Scientist: The site on this DUF3791 domain-containing protein from Catonella mixes greasy helical side chains with loops bearing both charges and exposed backbone. How does an antibody Fv cover the first while satisfying the second?

The target is: MNAHPILLQKKYARIVVSYAKERNKTVEEALDYFYHSIVYTLMSKGISDMHCMSDAYLVEELILRENEPNRIPRKDE

The starting Fv is: VH: QVQLVQSGAEVKKPGSSVKVSCKASGYTFTDHEIHWVRQAPGQGLEWIGYISPAYGSAEYNQNFKDKATITADESTNTAYMELSSLRSEDTAFYFCARLRTDDDYWGQGTTVTVSS VL: DIQLTQSPSSLSASVGDRVTMSCKSSQSLYDSDLRQNLLAWYQQKPGKAPKLLIYWASSLQSGVPSRFSGSGSGTDFTLTISSLQPEDIATYYCHQFSSGYTFGGGTKLEIK

Folding the sequences together gives this model.
């Protein structure tokens, strides 16, 4: 994976805050959920282009996995 | 829908360089990496590298770090691969590809022939 | 530097036969966080671009006939065609995306 480390860390922060706001969670709850999610795992490893996707796409992926946390990402975009 | 359209065939002399283009359409260009893969005549697939247009950065197979330069132009939704110091063993069919784990799209390929 | 070794390099079989081919990795491709093997199988017919058949080692891509299946874990992987068809004439490549991106040397499948 070849993303700039600082830009990727800033992206993680935006996603956590946006998810927390959309789902009415504390930042601490959203942080814990995100960093234990398959979404973070795929982003950090650069798999399925997840680190390239828009913030909105990635927040929706987190929402979709609330009941199926290990589900593989959607094929269609 | 998703299409990757490559530039035409190239015939080059040893020691020169070539730049192959790959124009993407049908999706948001910055959402996906663009990979380059070559195939010498009668040989297997060899991964060259990719570019992430979102970050403006490329990663290379170790064997191609001194051979290939991969770039992207967001204004034209086009990825480029430049091969330098061409040798006869660089004669191959070159593909660009969008390779997601569960999905793949390939360009039509570009033949690069290096001959005296 | 993950190396993929495919065997055999070529294979000849009759229509209706069960066909198997092997891909061996120099390092484990199992990811414990994803609980998946980071390996795919591609089919390439003469004069055409490769086409994804199998991802996550065993998941069948949409539109691929059910006679294709993938199995294995860690370092040893197998592609199986349960009943060979004439249109399956192709070269088959395994591909890893655990560390960098690597293709195996391919298995060329011919029909007797």

Colleague: Every structure and outcome here is computed, with no measured affinity behind it. Numbering is sequential along each chain, not by an antibody scheme. Binder residues carry VH or VL; the others are the target's.

Scientist: Round one changes D to E at VH position 102 and S to A at VL position 62. The aspartate rests against target K75, which the serine grazes. Is binding lost?

Colleague: No, predicted binding improves, and this becomes the reference, the design we build on and compare against. VH E102 hydrogen-bonds to S48 and meets I72 and P73, while VL A62 has no lasting contact. Glutamate's extra reach is the likely reason, though the replacements aren't separated.

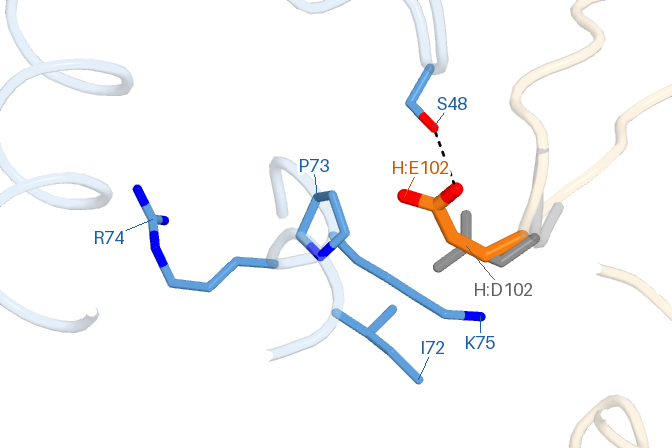
D to E at VH 102 near target S48, I72, P73 and K75, with the old side chain gray, the new orange and the target's residues blue. Here and below, any dashes link polar atoms that lie close in one sampled model; the text counts only contacts that most of the models share.

Scientist: Next, Y to F at VH 50 and T to M at VH 101. The tyrosine lies against N2 and hydrogen-bonds to its backbone; the threonine bonds to S48. How is affinity affected?

Colleague: Predicted affinity drops sharply, and no reliable complex emerges. Both replacements remove a hydroxyl and methionine adds bulk, so either could be responsible.

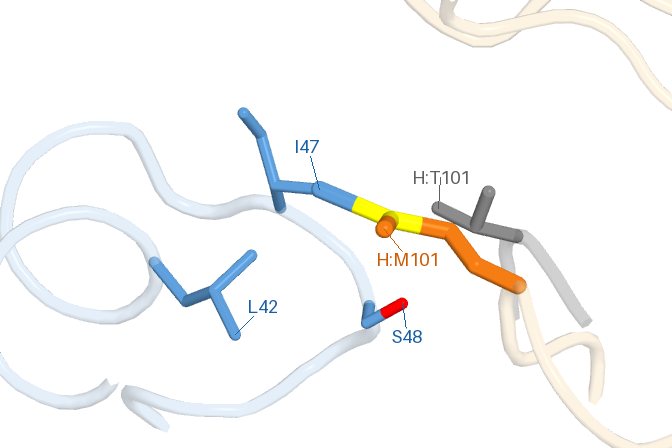
T to M at VH 101, with target L42, I47 and S48.

Scientist: Take E to H at VH 33 and E to V at VH 59. VH E33 hydrogen-bonds to H51 and, through backbone, to D49, despite their like charges. VH E59 bonds to M1's backbone. Weaker or stronger?

Colleague: Much weaker in the model, with no trustworthy placement to show which replacement does the harm.

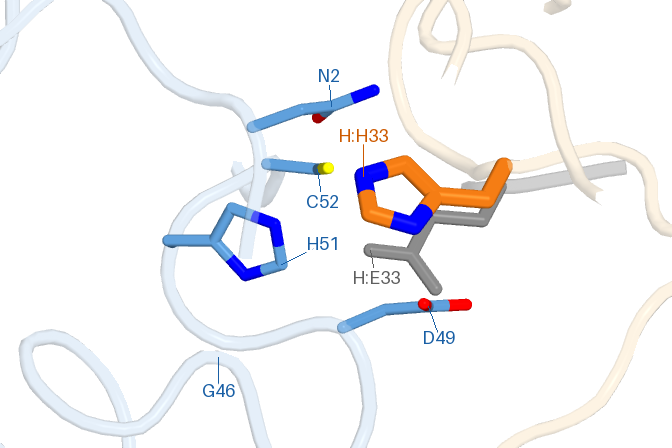
E to H at VH 33, overlaid on the earlier pose beside target D49 and H51.

Scientist: Briefly, what is expected from E to L at VH 33 alone, removing that acid beside D49 and H51?

Colleague: Binding is expected to diminish greatly, again without a settled pose. I infer that the polar bond to H51 is worth more than relief from repulsion by D49.

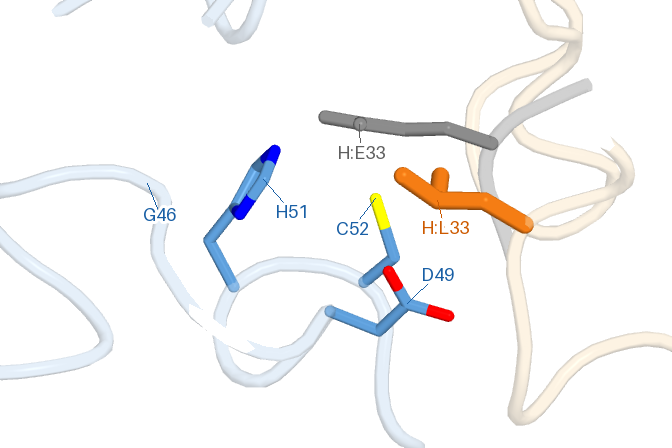
E to L at VH 33, with target D49 and H51.

Scientist: Is binding lost with S to G at VH 52 and Y to R at VL framework position 55? The serine only brushes N2 and C52, the tyrosine I72.

Colleague: Yes, predicted binding declines steeply, leaving no dependable structure. Such faint contacts don't explain it.

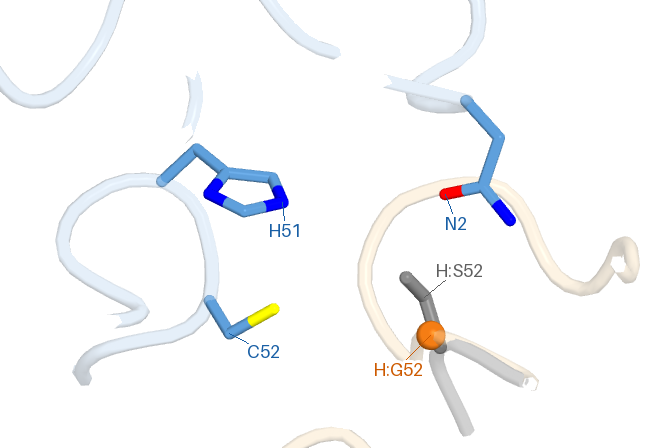
S to G at VH 52, overlaid on the earlier pose near target N2, H51 and C52.

Scientist: Evaluate Y to R at VH 50, which bonds to N2's backbone, with D to T at VH 103, which leans on K75.

Colleague: No discernible effect on computed affinity, so the reference stays. Both new residues touch the same partners, although backbone bonds from VH 50 and S57 to N2, and VH E59 to M1, disappear. Tyrosine seems dispensable here, at least in this pairing.

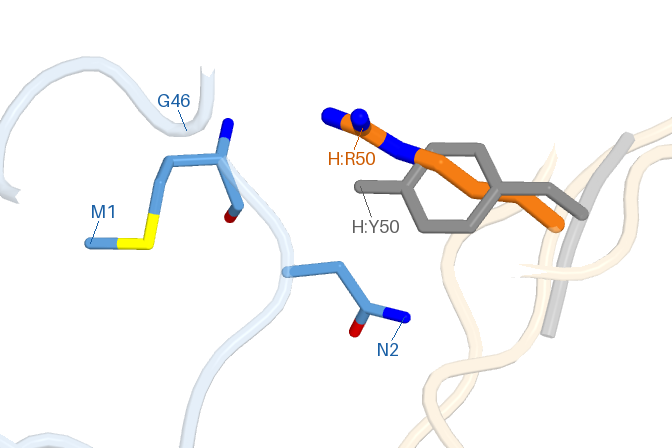
Y to R at VH 50, with target M1, N2 and G46.

Scientist: VH R100, in CDR-H3, hydrogen-bonds to Y57 and the backbones of S48 and R74, and lies against S48, D49 and M53. Does R to P at position 100 weaken or strengthen association?

Colleague: It greatly weakens the modelled association. Proline merely skims S48, and VH H32 loses M53 and D76. With neither reach nor hydrogen-bond donors, proline presumably cannot tie these target segments together.

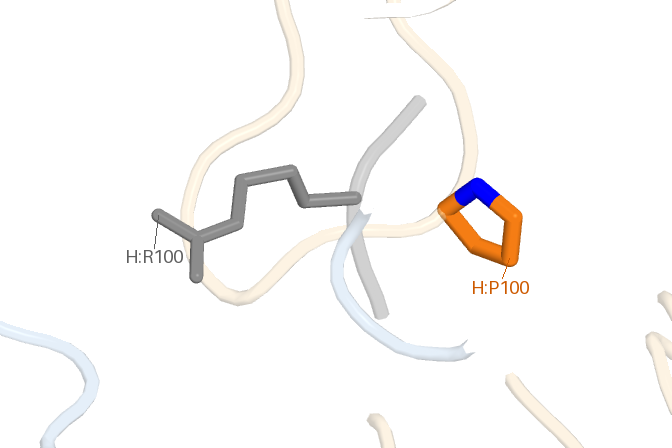
R to P at VH 100, with the old binder overlaid on the new pose and no target residue near enough to draw.

Scientist: What should we expect from A to S at VH 58, which hardly reaches N2?

Colleague: Essentially no predicted effect, and it isn't kept. The serine gains a backbone hydrogen bond with N2 while VH E59 loses its bond to M1, perhaps an even trade.

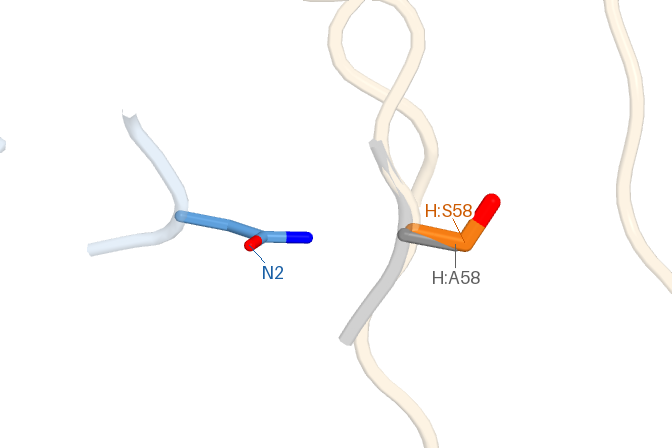
A to S at VH 58, beside target N2.

Scientist: Is binding lost with Q to D at VL 61, in CDR-L2, where glutamine just grazes K75?

Colleague: No, the prediction is a gain, and this is the new reference. Aspartate forms a salt bridge with K75, which probably makes a marginal contact useful.

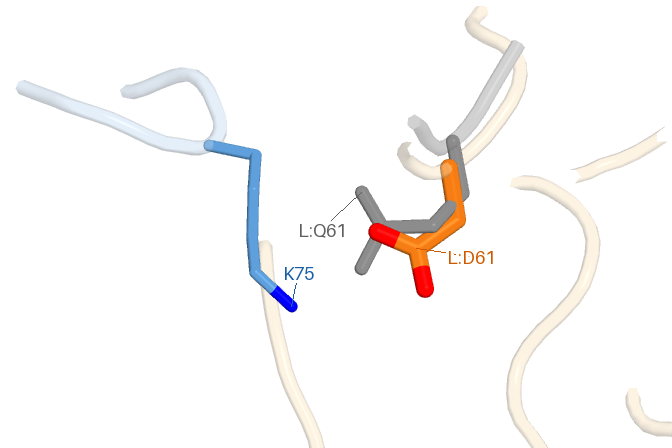
Q to D at VL 61, beside target K75.

Scientist: Assess A to L at VH 58 with Q to Y at VL 36. The alanine brushes N2; the glutamine sits against I72.

Colleague: Computed affinity decreases greatly. VL Y36 keeps I72 and bonds to N70's backbone, but VH L58 finds no stable partner, and VH Y50, S57 and E59 lose contacts with the target's first two residues. Leucine may disturb that region, though it isn't tested alone.

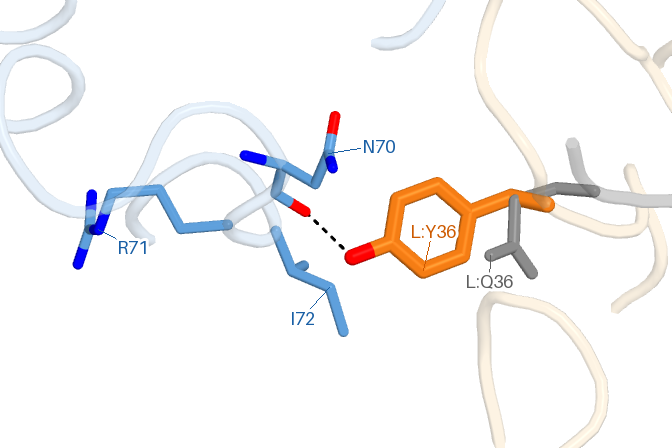
Q to Y at VL 36, with target N70, R71 and I72.

Scientist: This round pairs E to L at VH 33, the partner of D49 and H51, with A to S at VH 58, on the fringe of N2. Stronger or weaker?

Colleague: Far weaker by prediction, with no credible pose. Earlier the serine alone is neutral and the leucine alone damaging, which points to the missing glutamate.

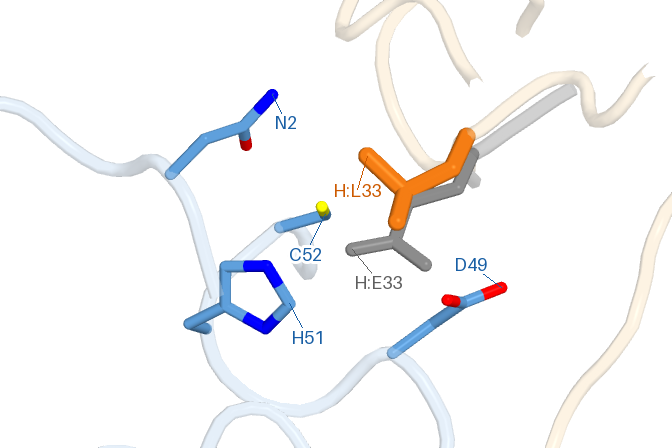
E to L at VH 33, overlaid on the earlier pose near target D49 and H51.

Scientist: Now Y to G at VL 55 and A back to S at VL 62. In this reference the tyrosine lies on R74 and bonds to K75's backbone; the alanine skims K75. What is the expected effect?

Colleague: Binding is expected to improve, and both carry forward. Glycine has no persistent contact and serine only skims K75. Elsewhere, VH Y55 gains H4 and VH D103 bonds to D76's backbone, while some packing on M53, K45 and I47 goes. Removing the ring may let the target resettle, but the contacts don't establish that.

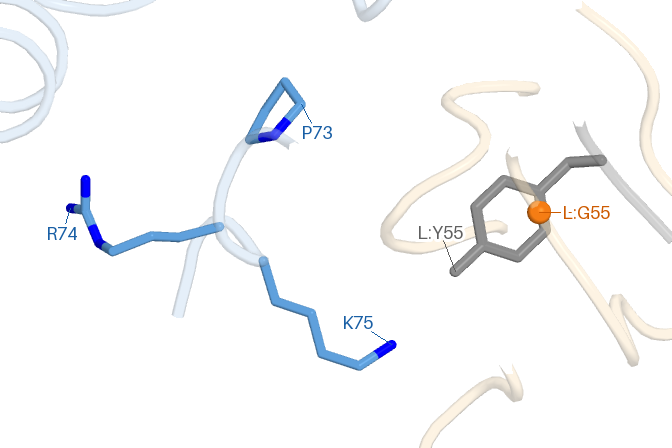
Y to G at VL 55, with target P73, R74 and K75.

Scientist: Does binding suffer with S to G at VH 57 and L to I at VL 38? The serine touches N2 and bonds to its backbone; the leucine scarcely meets I47.

Colleague: Yes, predicted binding falls a long way. Glycine lets go of N2, VH E33 loses its packing against H51, and isoleucine remains marginal at I47. I suspect the glycine, without a variant to isolate it.

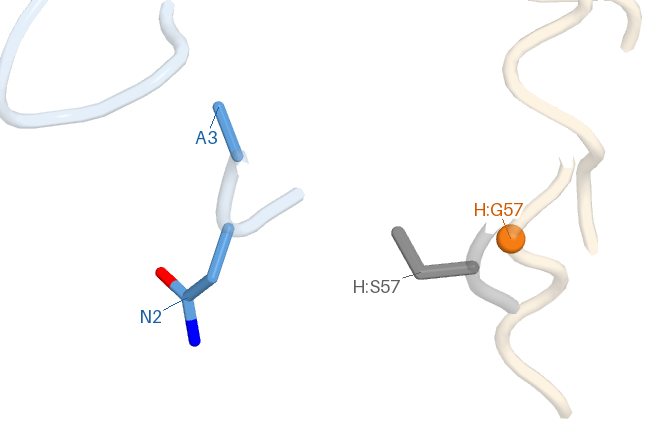
S to G at VH 57, with target N2 and A3.

Scientist: Evaluate L to I at VL 34 and D to Y at VL 61. The leucine covers helical I38, T41 and L42; the aspartate pairs with K75.

Colleague: Modelled affinity is about the same, so the reference stands. Isoleucine keeps T41 and L42 but not I38, and tyrosine only grazes K75. The salt bridge thus seems helpful without being essential; what offsets its loss is unclear.

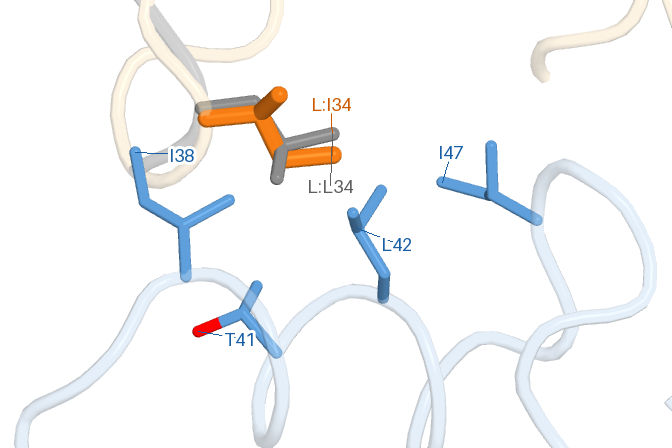
L to I at VL 34, with target I38, T41 and L42.

Scientist: Do T to G at VH 101 and D to E at VH 103 weaken or strengthen association? The threonine now brushes S48; the aspartate touches K75 and bonds to D76's backbone.

Colleague: They weaken it severely in the prediction. Glycine makes no stable contact, glutamate keeps only the D76 bond, and VH E102 slips off P73 and R74. CDR-H3 may be changing shape, through either replacement.

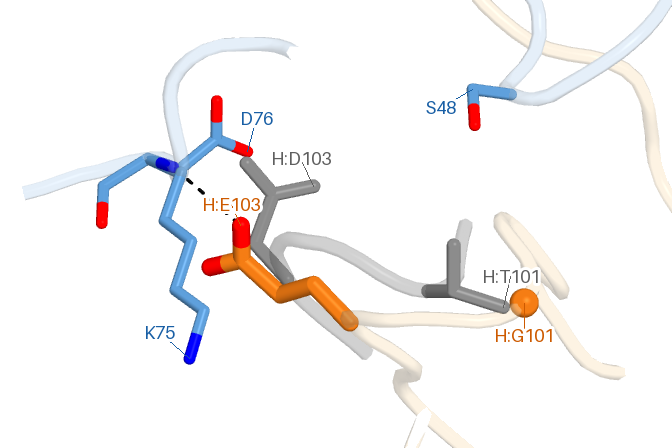
D to E at VH 103 and T to G at VH 101, with target S48, K75 and D76.

Scientist: VH Y55 nestles against A3, H4, L7 and H51, and bonds to H51's backbone. In short, what does Y to L at position 55 do?

Colleague: It is expected to diminish binding. Leucine retains only packing on H4 and H51, and VH S57 and E59 lose their hold on the target's N-terminus. Hydrophobicity alone apparently cannot replace the ring's reach and hydroxyl.

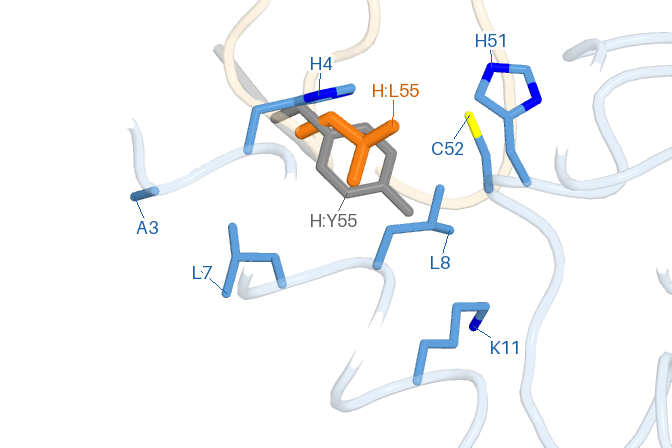
Y to L at VH 55, with target A3, H4, L7 and H51.

Scientist: Is binding lost with E to Y at VH 33 and E to D at VH 102? The first engages D49 and H51; the second bonds to S48 and, through backbone, K75, and touches P73 and R74.

Colleague: Yes, computed binding declines drastically, and the pose is uncertain. That fits the other losses at VH 33, although shortening VH 102 may contribute.

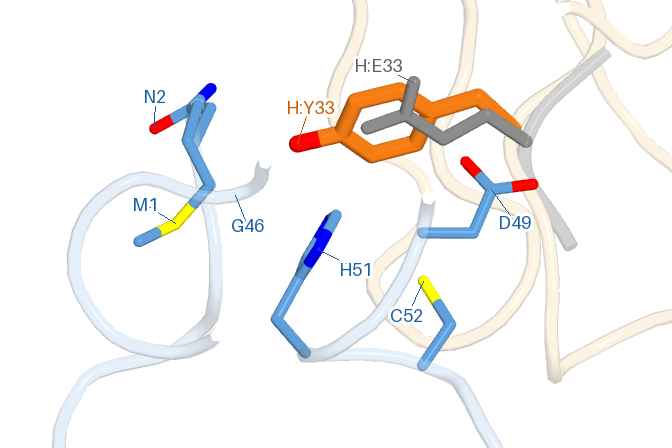
E to Y at VH 33, overlaid on the earlier pose near target D49 and H51.

Scientist: How does affinity respond to Y to V at VH 55, replacing that ring against A3, H4, L7 and H51?

Colleague: Predicted affinity decreases. Valine reaches only H4, and the neighbouring bonds to N2 and M1 go again. Like leucine, it offers no side-chain hydrogen bond and is probably too short.

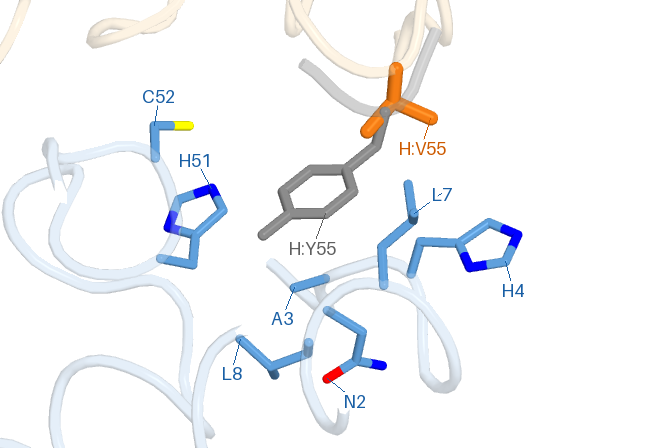
Y to V at VH 55, with target A3, H4, L7 and H51.

Scientist: Which design is best overall?

Colleague: The round twelve reference, predicted to bind far better than the start. It carries D to E at VH 102, Y to G at VL 55 and Q to D at VL 61.

Its sequence is: VH: QVQLVQSGAEVKKPGSSVKVSCKASGYTFTDHEIHWVRQAPGQGLEWIGYISPAYGSAEYNQNFKDKATITADESTNTAYMELSSLRSEDTAFYFCARLRTEDDYWGQGTTVTVSS VL: DIQLTQSPSSLSASVGDRVTMSCKSSQSLYDSDLRQNLLAWYQQKPGKAPKLLIGWASSLDSGVPSRFSGSGSGTDFTLTISSLQPEDIATYYCHQFSSGYTFGGGTKLEIK

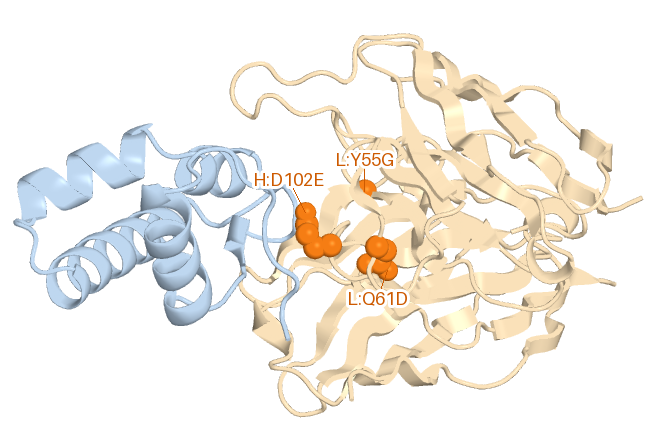
The final complex, target pale blue and binder pale orange, with side chains that differ from the start as orange spheres.

Scientist: So what does this target want from a binder?

Colleague: The predictions favor a polar core: glutamate at VH 33 for H51, arginine at VH 100 spanning S48, Y57 and R74, and tyrosine at VH 55 joining the target's N-terminal stretch to H51. Single replacements support all three. Less directly, paired replacements favor glutamate at VH 102 for S48, serine at VH 57 for N2, and glycine at VL 55. At the edges, an acid at VL 61 suits K75 but appears optional, and leucine or isoleucine at VL 34 covers the helix around L42.

They argue against removing VH E33 just because it lies near another acid, swapping VH Y55 for a smaller aliphatic residue, or putting proline at VH 100. VH T101 also deserves caution, since both pairs that alter it are predicted to bind far worse.